Client: The target is an HTH hxlR-type domain-containing protein from Prevotellaceae, and the sequence may be only one domain of it. The binder is an 80-residue minibinder.
Target sequence: MVVDPQFPTCPIRNVLSRLCGLDALWVILVLAERVSGSMEQLCWGIVGMKHQQVVSAVRILMEDHLVEKSSGVYRLSPLGQSVLPYVKELVGWCEMQTKC
Starting design: SLNFRGMSFDEAKEKSVEILIEELGLSPEEARRIVDELAEIVEEMAKGDSSARAPLLQPIVAIYIPLYRRRREEAEAAQQ

Predicted starting complex, target first:
Amino acid sequence: MVVDPQFPTCPIRNVLSRLCGLDALWVILVLAERVSGSMEQLCWGIVGMKHQQVVSAVRILMEDHLVEKSSGVYRLSPLGQSVLPYVKELVGWCEMQTKC
Amino acid sequence: SLNFRGMSFDEAKEKSVEILIEELGLSPEEARRIVDELAEIVEEMAKGDSSARAPLLQPIVAIYIPLYRRRREEAEAAQQ
Repeated sequence: MVVDPQFPTCPIRNVLSRLCGLDALWVILVLAERVSGSMEQLCWGIVGMKHQQVVSAVRILMEDHLVEKSSGVYRLSPLGQSVLPYVKELVGWCEMQTKC
Repeated sequence: SLNFRGMSFDEAKEKSVEILIEELGLSPEEARRIVDELAEIVEEMAKGDSSARAPLLQPIVAIYIPLYRRRREEAEAAQQ
């Protein structure tokens, strides 16, 4: 059976594929550590990611309701907070490097 | 500590199917199809480390559940 990635089931799989990408996981962790941050603060807080990569990751996380923006500052949404323990578990298993 | 301690990857997949049926009310067929897709993501993350596959599947299933519920709520709201 062929599944089009733009159908409802496929969008959820695509969200998980983006979330399991390193860019999105690190943005979540930075926001969890710092509570909130402007786009510029996030770009400086994640060494090894280009500005465009950080912007793209934040946009995706907002589309998936994991990150919200208020007064120019970004933070984890309630949904983002609820998945944070599992994000930390994924990062621990992947042994991802941080360049901070 | 590992929730899927001592499980093979196949056993972890079967456990995940049971969890999705219980938590989301899915048919066995749909739950298995979803677990197969999640297993693909796990294989990519494990990068050939077979001992990581079962431990990675558990948190991925745990993240999947609230995301699925959110999307279902959105779909229901759009129909009203």
What does the site look like?

Consultant: It is mostly a greasy surface built from helices. The target's Ile12, Leu16, Leu19, Leu79, Val83, Tyr86, Leu90 and Trp93 supply most of it, with charge at the edges from Arg13, Asp64 and Glu89. The binder covers it with its second and third helices. In helix 3, Ile63, Tyr64 and Leu67 lie over the greasy middle, while Pro55 and Leu56 cover Trp93. In helix 2, Glu40 forms a salt bridge with Arg13. Structures and outcomes alike are computed by a structure prediction model, not measured, so whether any design really binds is unknown.

Client: The starting sequence is the first working design, then. What happens with arginine in place of Gln58 and methionine in place of Leu67, both in helix 3?

Consultant: This variant is about as good a predicted binder, so the working design stays. Gln58 has no steady contact, whereas Arg58 forms a salt bridge with the target's Glu89. Leu67 rests on Leu16 and Leu79, but Met67 moves to Asp64. The pose shifts, and Glu37 and Arg71 lose their contacts with Arg13 and Ile12. The new salt bridge may simply offset those losses.

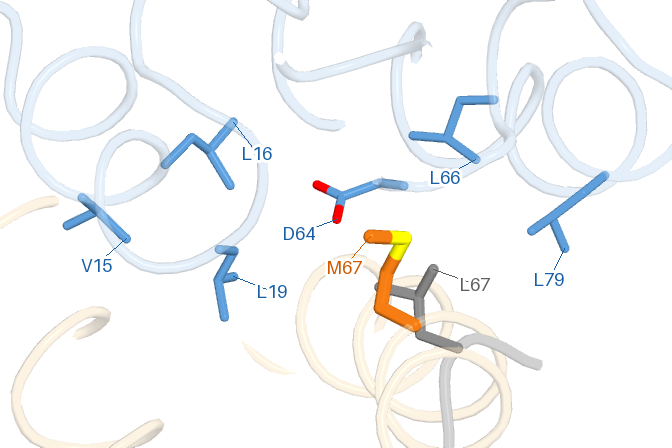
Close-up of methionine in place of the binder's Leu67, with the old side chain gray, the new one orange and the target's residues, including Leu16, Asp64 and Leu79, blue. Dashes in these pictures mark polar contacts in a single prediction; the description keeps to bonds found in a majority of the models.

Client: And methionine in place of Leu2, in a loop, with phenylalanine in place of Leu56 in helix 3?

Consultant: No real change: it is a predicted binder of much the same quality, and the working design stands. Residue 2 touches nothing steadily before or after. Phe56 keeps Leu56's contact with the target's Trp93 and adds Cys94, while the binder's Glu37 gains a salt bridge with Arg13. The contacts don't show why these additions bring no benefit.

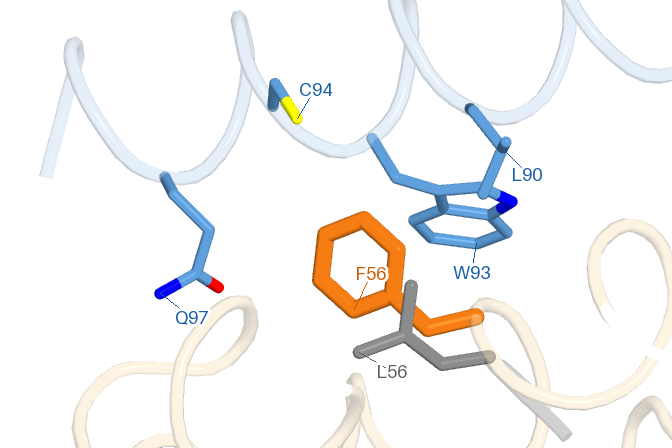
Close-up of phenylalanine in place of the binder's Leu56, with the target's Leu90, Trp93, Cys94 and Gln97.

Client: Consider helix 3 again: phenylalanine in place of Pro59 and alanine in place of Glu74.

Consultant: That variant is a poorer predicted binder and is not carried forward. Pro59 normally sits against the target's Tyr86, Glu89 and Leu90, and Glu74 hydrogen-bonds to His65. With both replaced, the model no longer settles on a placement, so there are no new contacts to read. Alanine cannot make Glu74's side-chain hydrogen bond, which may contribute, but the two replacements are not separated.

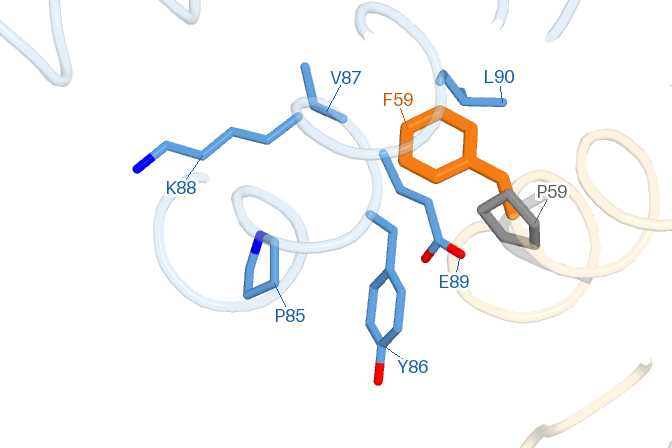
Close-up of phenylalanine in place of the binder's Pro59, laid onto the earlier design's pose, with the target's Tyr86, Glu89 and Leu90.

Client: What about arginine in place of Glu37 in helix 2, with alanine in place of Arg70 in helix 3?

Consultant: It is a poorer predicted binder, and the working design is unchanged. Glu37 lies against the target's Arg13, and Arg70 covers His65 and Leu79. The variant has no reliable pose. Arginine at 37 would put like charge near Arg13, a plausible cause, though the loss of Arg70's long side chain could matter too.

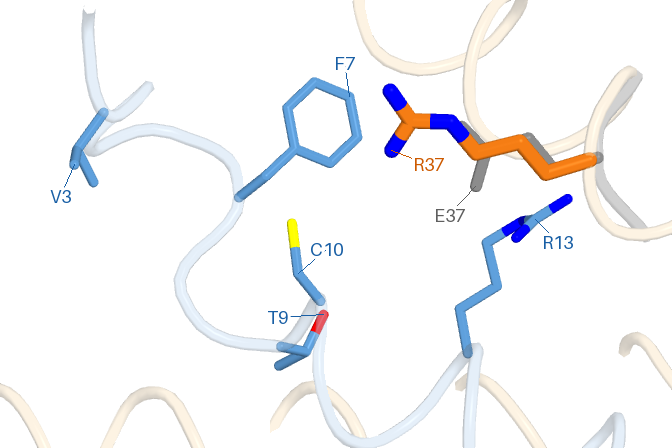
Close-up of arginine in place of the binder's Glu37, with the target's Thr9 and Arg13.

Client: Then glutamate in place of Ser51 and methionine in place of Arg71, both in helix 3?

Consultant: The two designs are nearly level as predicted binders, so nothing is carried forward. Residue 51 has no steady target contact in either form. Arg71 touches Ile12 and forms a salt bridge with the target's Asp64; Met71 keeps only the Ile12 contact. Glu74 also loses its hydrogen bond to His65. The polar contacts at this end of the helix seem to add little to the prediction.

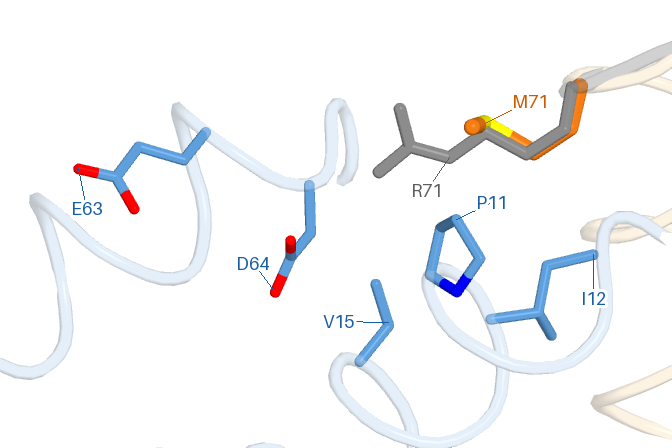
Close-up of methionine in place of the binder's Arg71, with the target's Ile12 and Asp64.

Client: How does aspartate in place of Glu37 fare, together with methionine in place of Ile60 in helix 3?

Consultant: It comes out as an equally good predicted binder, leaving the working design in place. Asp37 still rests on the target's Arg13 and now forms a salt bridge with it. Met60 keeps Ile60's contact with Leu90, and Leu38 gains one with Leu16. Both replacements preserve the character of the side chain, negative at 37 and greasy at 60, which probably explains the small effect.

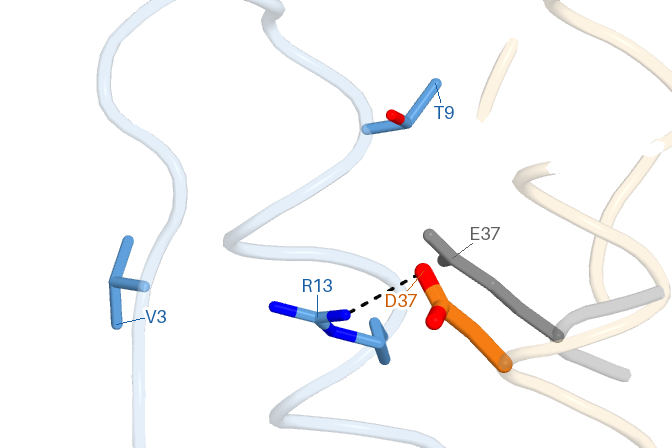
Close-up of aspartate in place of the binder's Glu37, with the target's Val3, Thr9 and Arg13.

Client: And lysine in place of Glu37 with phenylalanine in place of Leu67?

Consultant: This one is a much poorer predicted binder, and it is dropped. The contacts at stake are Glu37 on the target's Arg13 and Leu67 on Leu16 and Leu79, and the model finds no dependable arrangement to replace them. Lysine brings positive charge towards Arg13, and phenylalanine is bulkier than leucine. Either could be responsible.

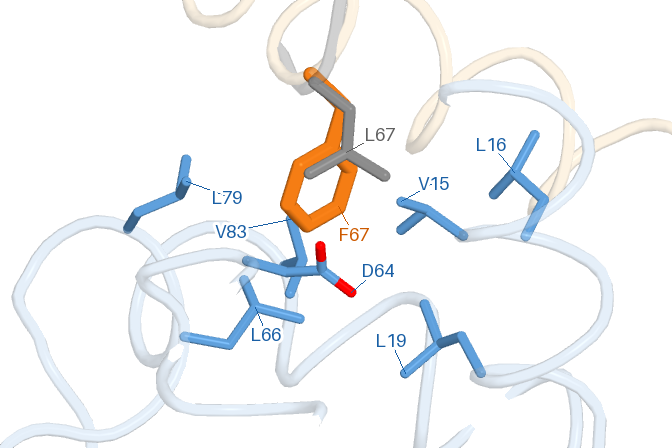
Close-up of phenylalanine in place of the binder's Leu67, laid onto the earlier design's pose, with the target's Leu16, Leu79 and Val83.

Client: Try arginine in place of Glu40 in helix 2 and glutamate in place of Leu67.

Consultant: Again the variant is a much poorer predicted binder, so the working design remains. Glu40 holds a salt bridge with the target's Arg13, which arginine cannot make. At 67, glutamate would place a charge where leucine meets Leu16 and Leu79. Both changes look unfavorable, but with no trustworthy pose their shares can't be told apart.

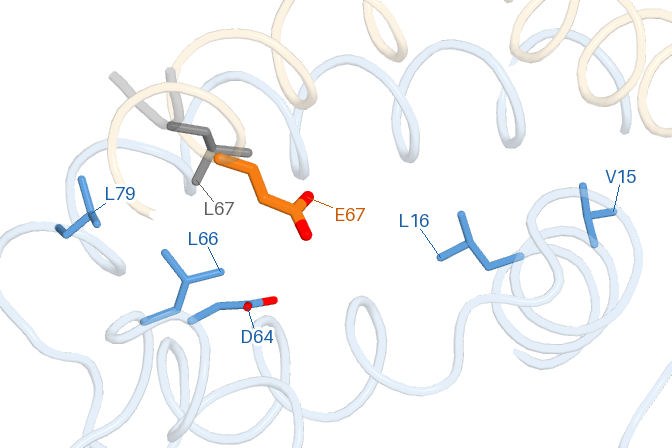
Close-up of glutamate in place of the binder's Leu67, with the target's Leu16, Asp64 and Leu79.

Client: What of isoleucine in place of Pro55 and alanine in place of Pro59, both in helix 3?

Consultant: A poorer predicted binder results, and it is set aside. Pro55 lies on the target's Trp93, and Pro59 on Tyr86, Glu89 and Leu90. The variant's placement is uncertain, so the contacts don't say which loss matters more. Since both phenylalanine and the much smaller alanine at 59 appear in poorer variants, size alone is an unlikely explanation there.

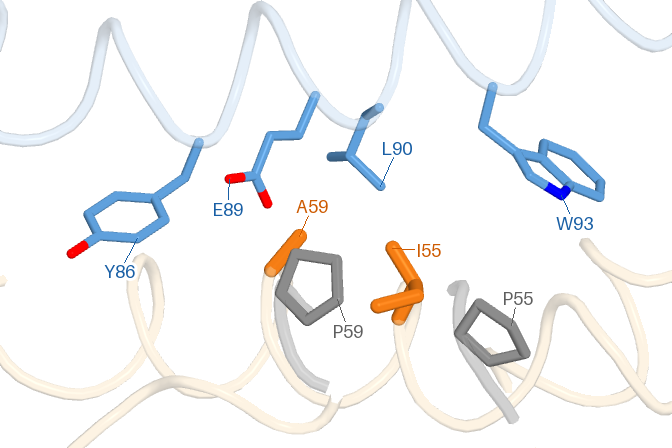
Close-up of isoleucine in place of the binder's Pro55 and alanine in place of its Pro59, with the target's Tyr86, Glu89, Leu90 and Trp93.

Client: Would leucine in place of Pro59 do, with arginine in place of Gln58?

Consultant: The prediction is a poorer binder, and the working design holds. Arg58 could reach Glu89 when paired with Met67, but here no pose is firm enough to show it. Because Arg58 came with no loss in that earlier pairing, the leucine at 59 is the likelier problem, though this is not isolated.

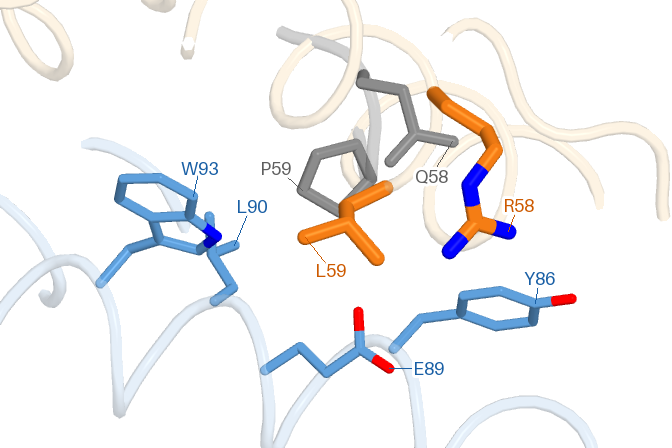
Close-up of leucine in place of the binder's Pro59 and arginine in place of its Gln58, with the target's Tyr86, Glu89, Leu90 and Trp93.

Client: Aspartate in place of Glu37 again, this time with serine in place of Ala62 in helix 3?

Consultant: The result is a match for the working design as a predicted binder, so there is no update. Asp37 rests on the target's Arg13 just as Glu37 does, and Ser62 keeps Ala62's contact with Tyr86. Both new side chains are close in size to the old ones, which probably accounts for the even result.

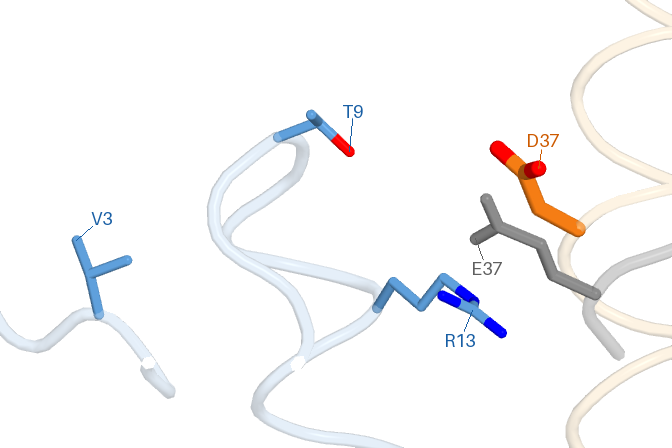
Close-up of aspartate in place of the binder's Glu37, with the target's Val3, Thr9 and Arg13.

Client: And leucine in place of Pro59 with isoleucine in place of Arg33 in helix 2?

Consultant: It is a poorer predicted binder and goes no further. Arg33 has no steady target contact, while Pro59 touches Tyr86, Glu89 and Leu90, so the change at 59 is again the more likely cause. Proline's rigid ring may suit this spot in a way that other side chains do not, but the unsettled pose offers no direct evidence.

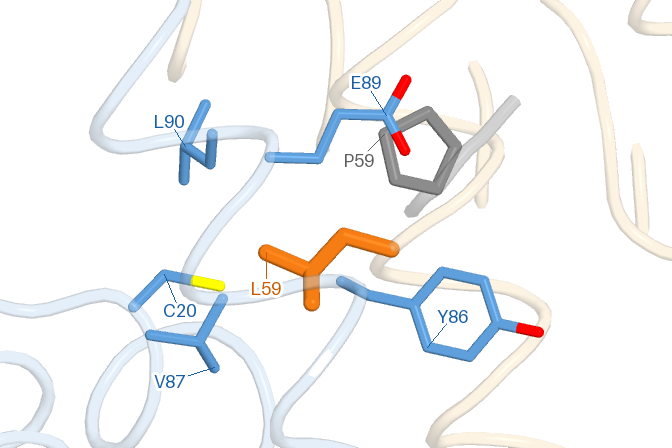
Close-up of leucine in place of the binder's Pro59, with the target's Tyr86, Glu89 and Leu90.

Client: What about tyrosine in place of Ile63 and glutamate in place of Arg70, both in helix 3?

Consultant: This variant is a poorer predicted binder, so the working design is kept. Ile63 is surrounded by the target's Leu16, Leu19, Val83 and Tyr86, and Arg70 covers His65 and Leu79. Tyrosine is larger and more polar than isoleucine, and may not fit such a greasy spot. The lack of a clear pose leaves glutamate's part open.

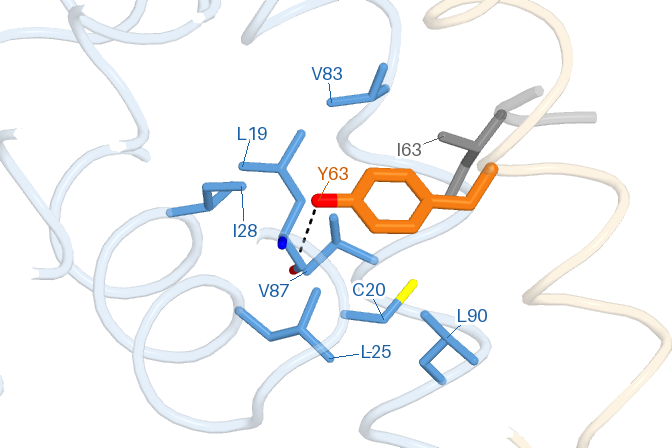
Close-up of tyrosine in place of the binder's Ile63, with the target's Leu19, Val83 and Leu90.

Client: Next, glutamate in place of Arg71 in helix 3 and histidine in place of Gln79 near the binder's end?

Consultant: This is a better predicted binder and becomes the working design. The contacts don't explain it well. Glu71 keeps Arg71's contact with the target's Ile12 but gives up the salt bridge with Asp64, and Glu74 loses its hydrogen bond to His65. Residue 79 touches nothing steadily in either form. The one gain is Ile34, in helix 2, against Thr9.

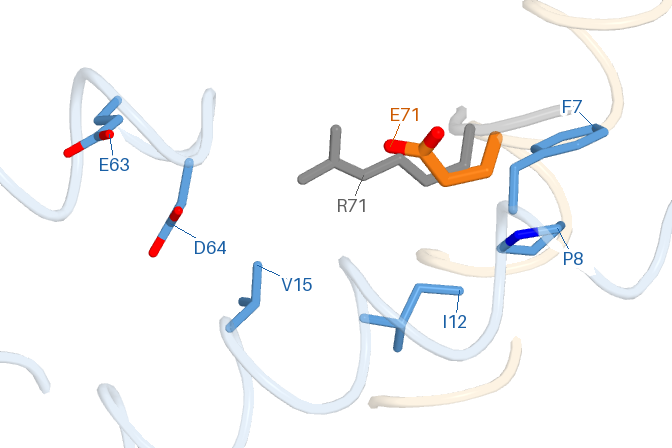
Close-up of glutamate in place of the binder's Arg71, with the target's Phe7, Ile12 and Asp64.

Client: From that design, how about aspartate in place of Glu37 and isoleucine in place of Pro66 in helix 3?

Consultant: It is a much better predicted binder and takes over as the working design. Pro66 only grazes the target's Leu79, Ser82 and Val83, whereas Ile66 sits firmly on Ser82, Val83 and Tyr86. Asp37 makes fuller contact with Arg13 than Glu37 now does. Elsewhere, Ile41 gains Ser17, and Ile60 gains Leu16 and Cys20. Aspartate at 37 made little difference in two earlier pairings, so the greasier, larger side chain at 66 probably matters more, though it is not tested alone.

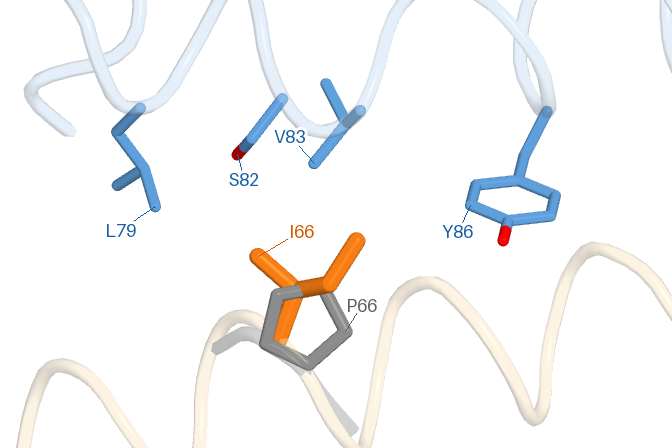
Close-up of isoleucine in place of the binder's Pro66, with the target's Leu79, Ser82, Val83 and Tyr86.

Client: Now leucine in place of Ala52 and asparagine in place of Arg70, both in helix 3?

Consultant: The variant is a better predicted binder, and it becomes the working design. Ala52 has only a light touch on the target's Gln97, while Leu52 covers both Trp93 and Gln97. Leu56 also picks up Leu90. Asn70 keeps the Leu79 contact but loses His65. The added greasy surface beside Trp93 is a likely reason, although the pair is not separated.

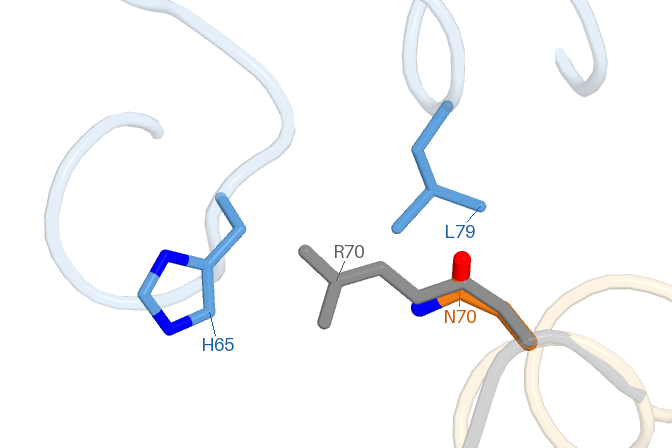
Close-up of asparagine in place of the binder's Arg70, with the target's His65 and Leu79.

Client: And glutamate in place of Ser51 with histidine in place of the new Asn70?

Consultant: There is little to choose between them as predicted binders, so the working design stays. Residue 51 still has no steady contact, and His70 rests on the target's Leu79 just as Asn70 does. Unchanged contacts fit an unchanged prediction.

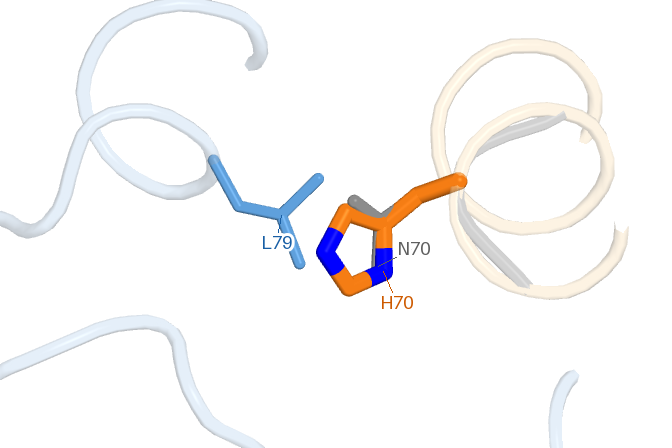
Close-up of histidine in place of the binder's Asn70, with the target's Leu79.

Client: Which design is the best overall?

Consultant: The one carrying Asp37, Leu52, Ile66, Asn70, Glu71 and His79. It is a much better predicted binder than the starting design, and its modelled interface is confident.
Final design: SLNFRGMSFDEAKEKSVEILIEELGLSPEEARRIVDDLAEIVEEMAKGDSSLRAPLLQPIVAIYIILYRNEREEAEAAHQ

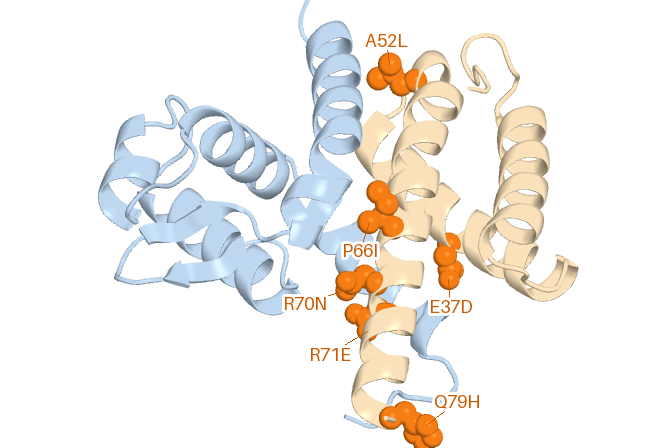
The whole final complex, target pale blue and binder pale orange, with the side chains that differ from the start as orange spheres.

Client: So what does this target want from a binder?

Consultant: The predictions favor a greasy face on helix 3. Ile60, Ile63, Tyr64, Ile66 and Leu67 cover the middle of the site, from the target's Ile12 and Leu16 to Val83 and Tyr86, while Leu52, Pro55 and Leu56 cover Trp93. Methionine is tolerated at 60 and 67, and phenylalanine at 56. Proline looks best kept at 59: phenylalanine, alanine and leucine all appear in poorer variants, though always with a second replacement.

Helix 2 should present negative charge to the target's Arg13. Aspartate or glutamate serves at 37, and Glu40 keeps its salt bridge. Lysine or arginine at 37, and arginine at 40, appear only in poorer variants, again with partners.

The far end of helix 3 is more forgiving. Position 71 accepts methionine or glutamate, and 70 accepts asparagine or histidine, while alanine and glutamate at 70 occur only in poorer pairs. Positions with little target contact, such as 51, offer little to gain. What to avoid, then, is positive charge facing Arg13, and charge or poorly fitting bulk in the greasy middle at 63 and 67.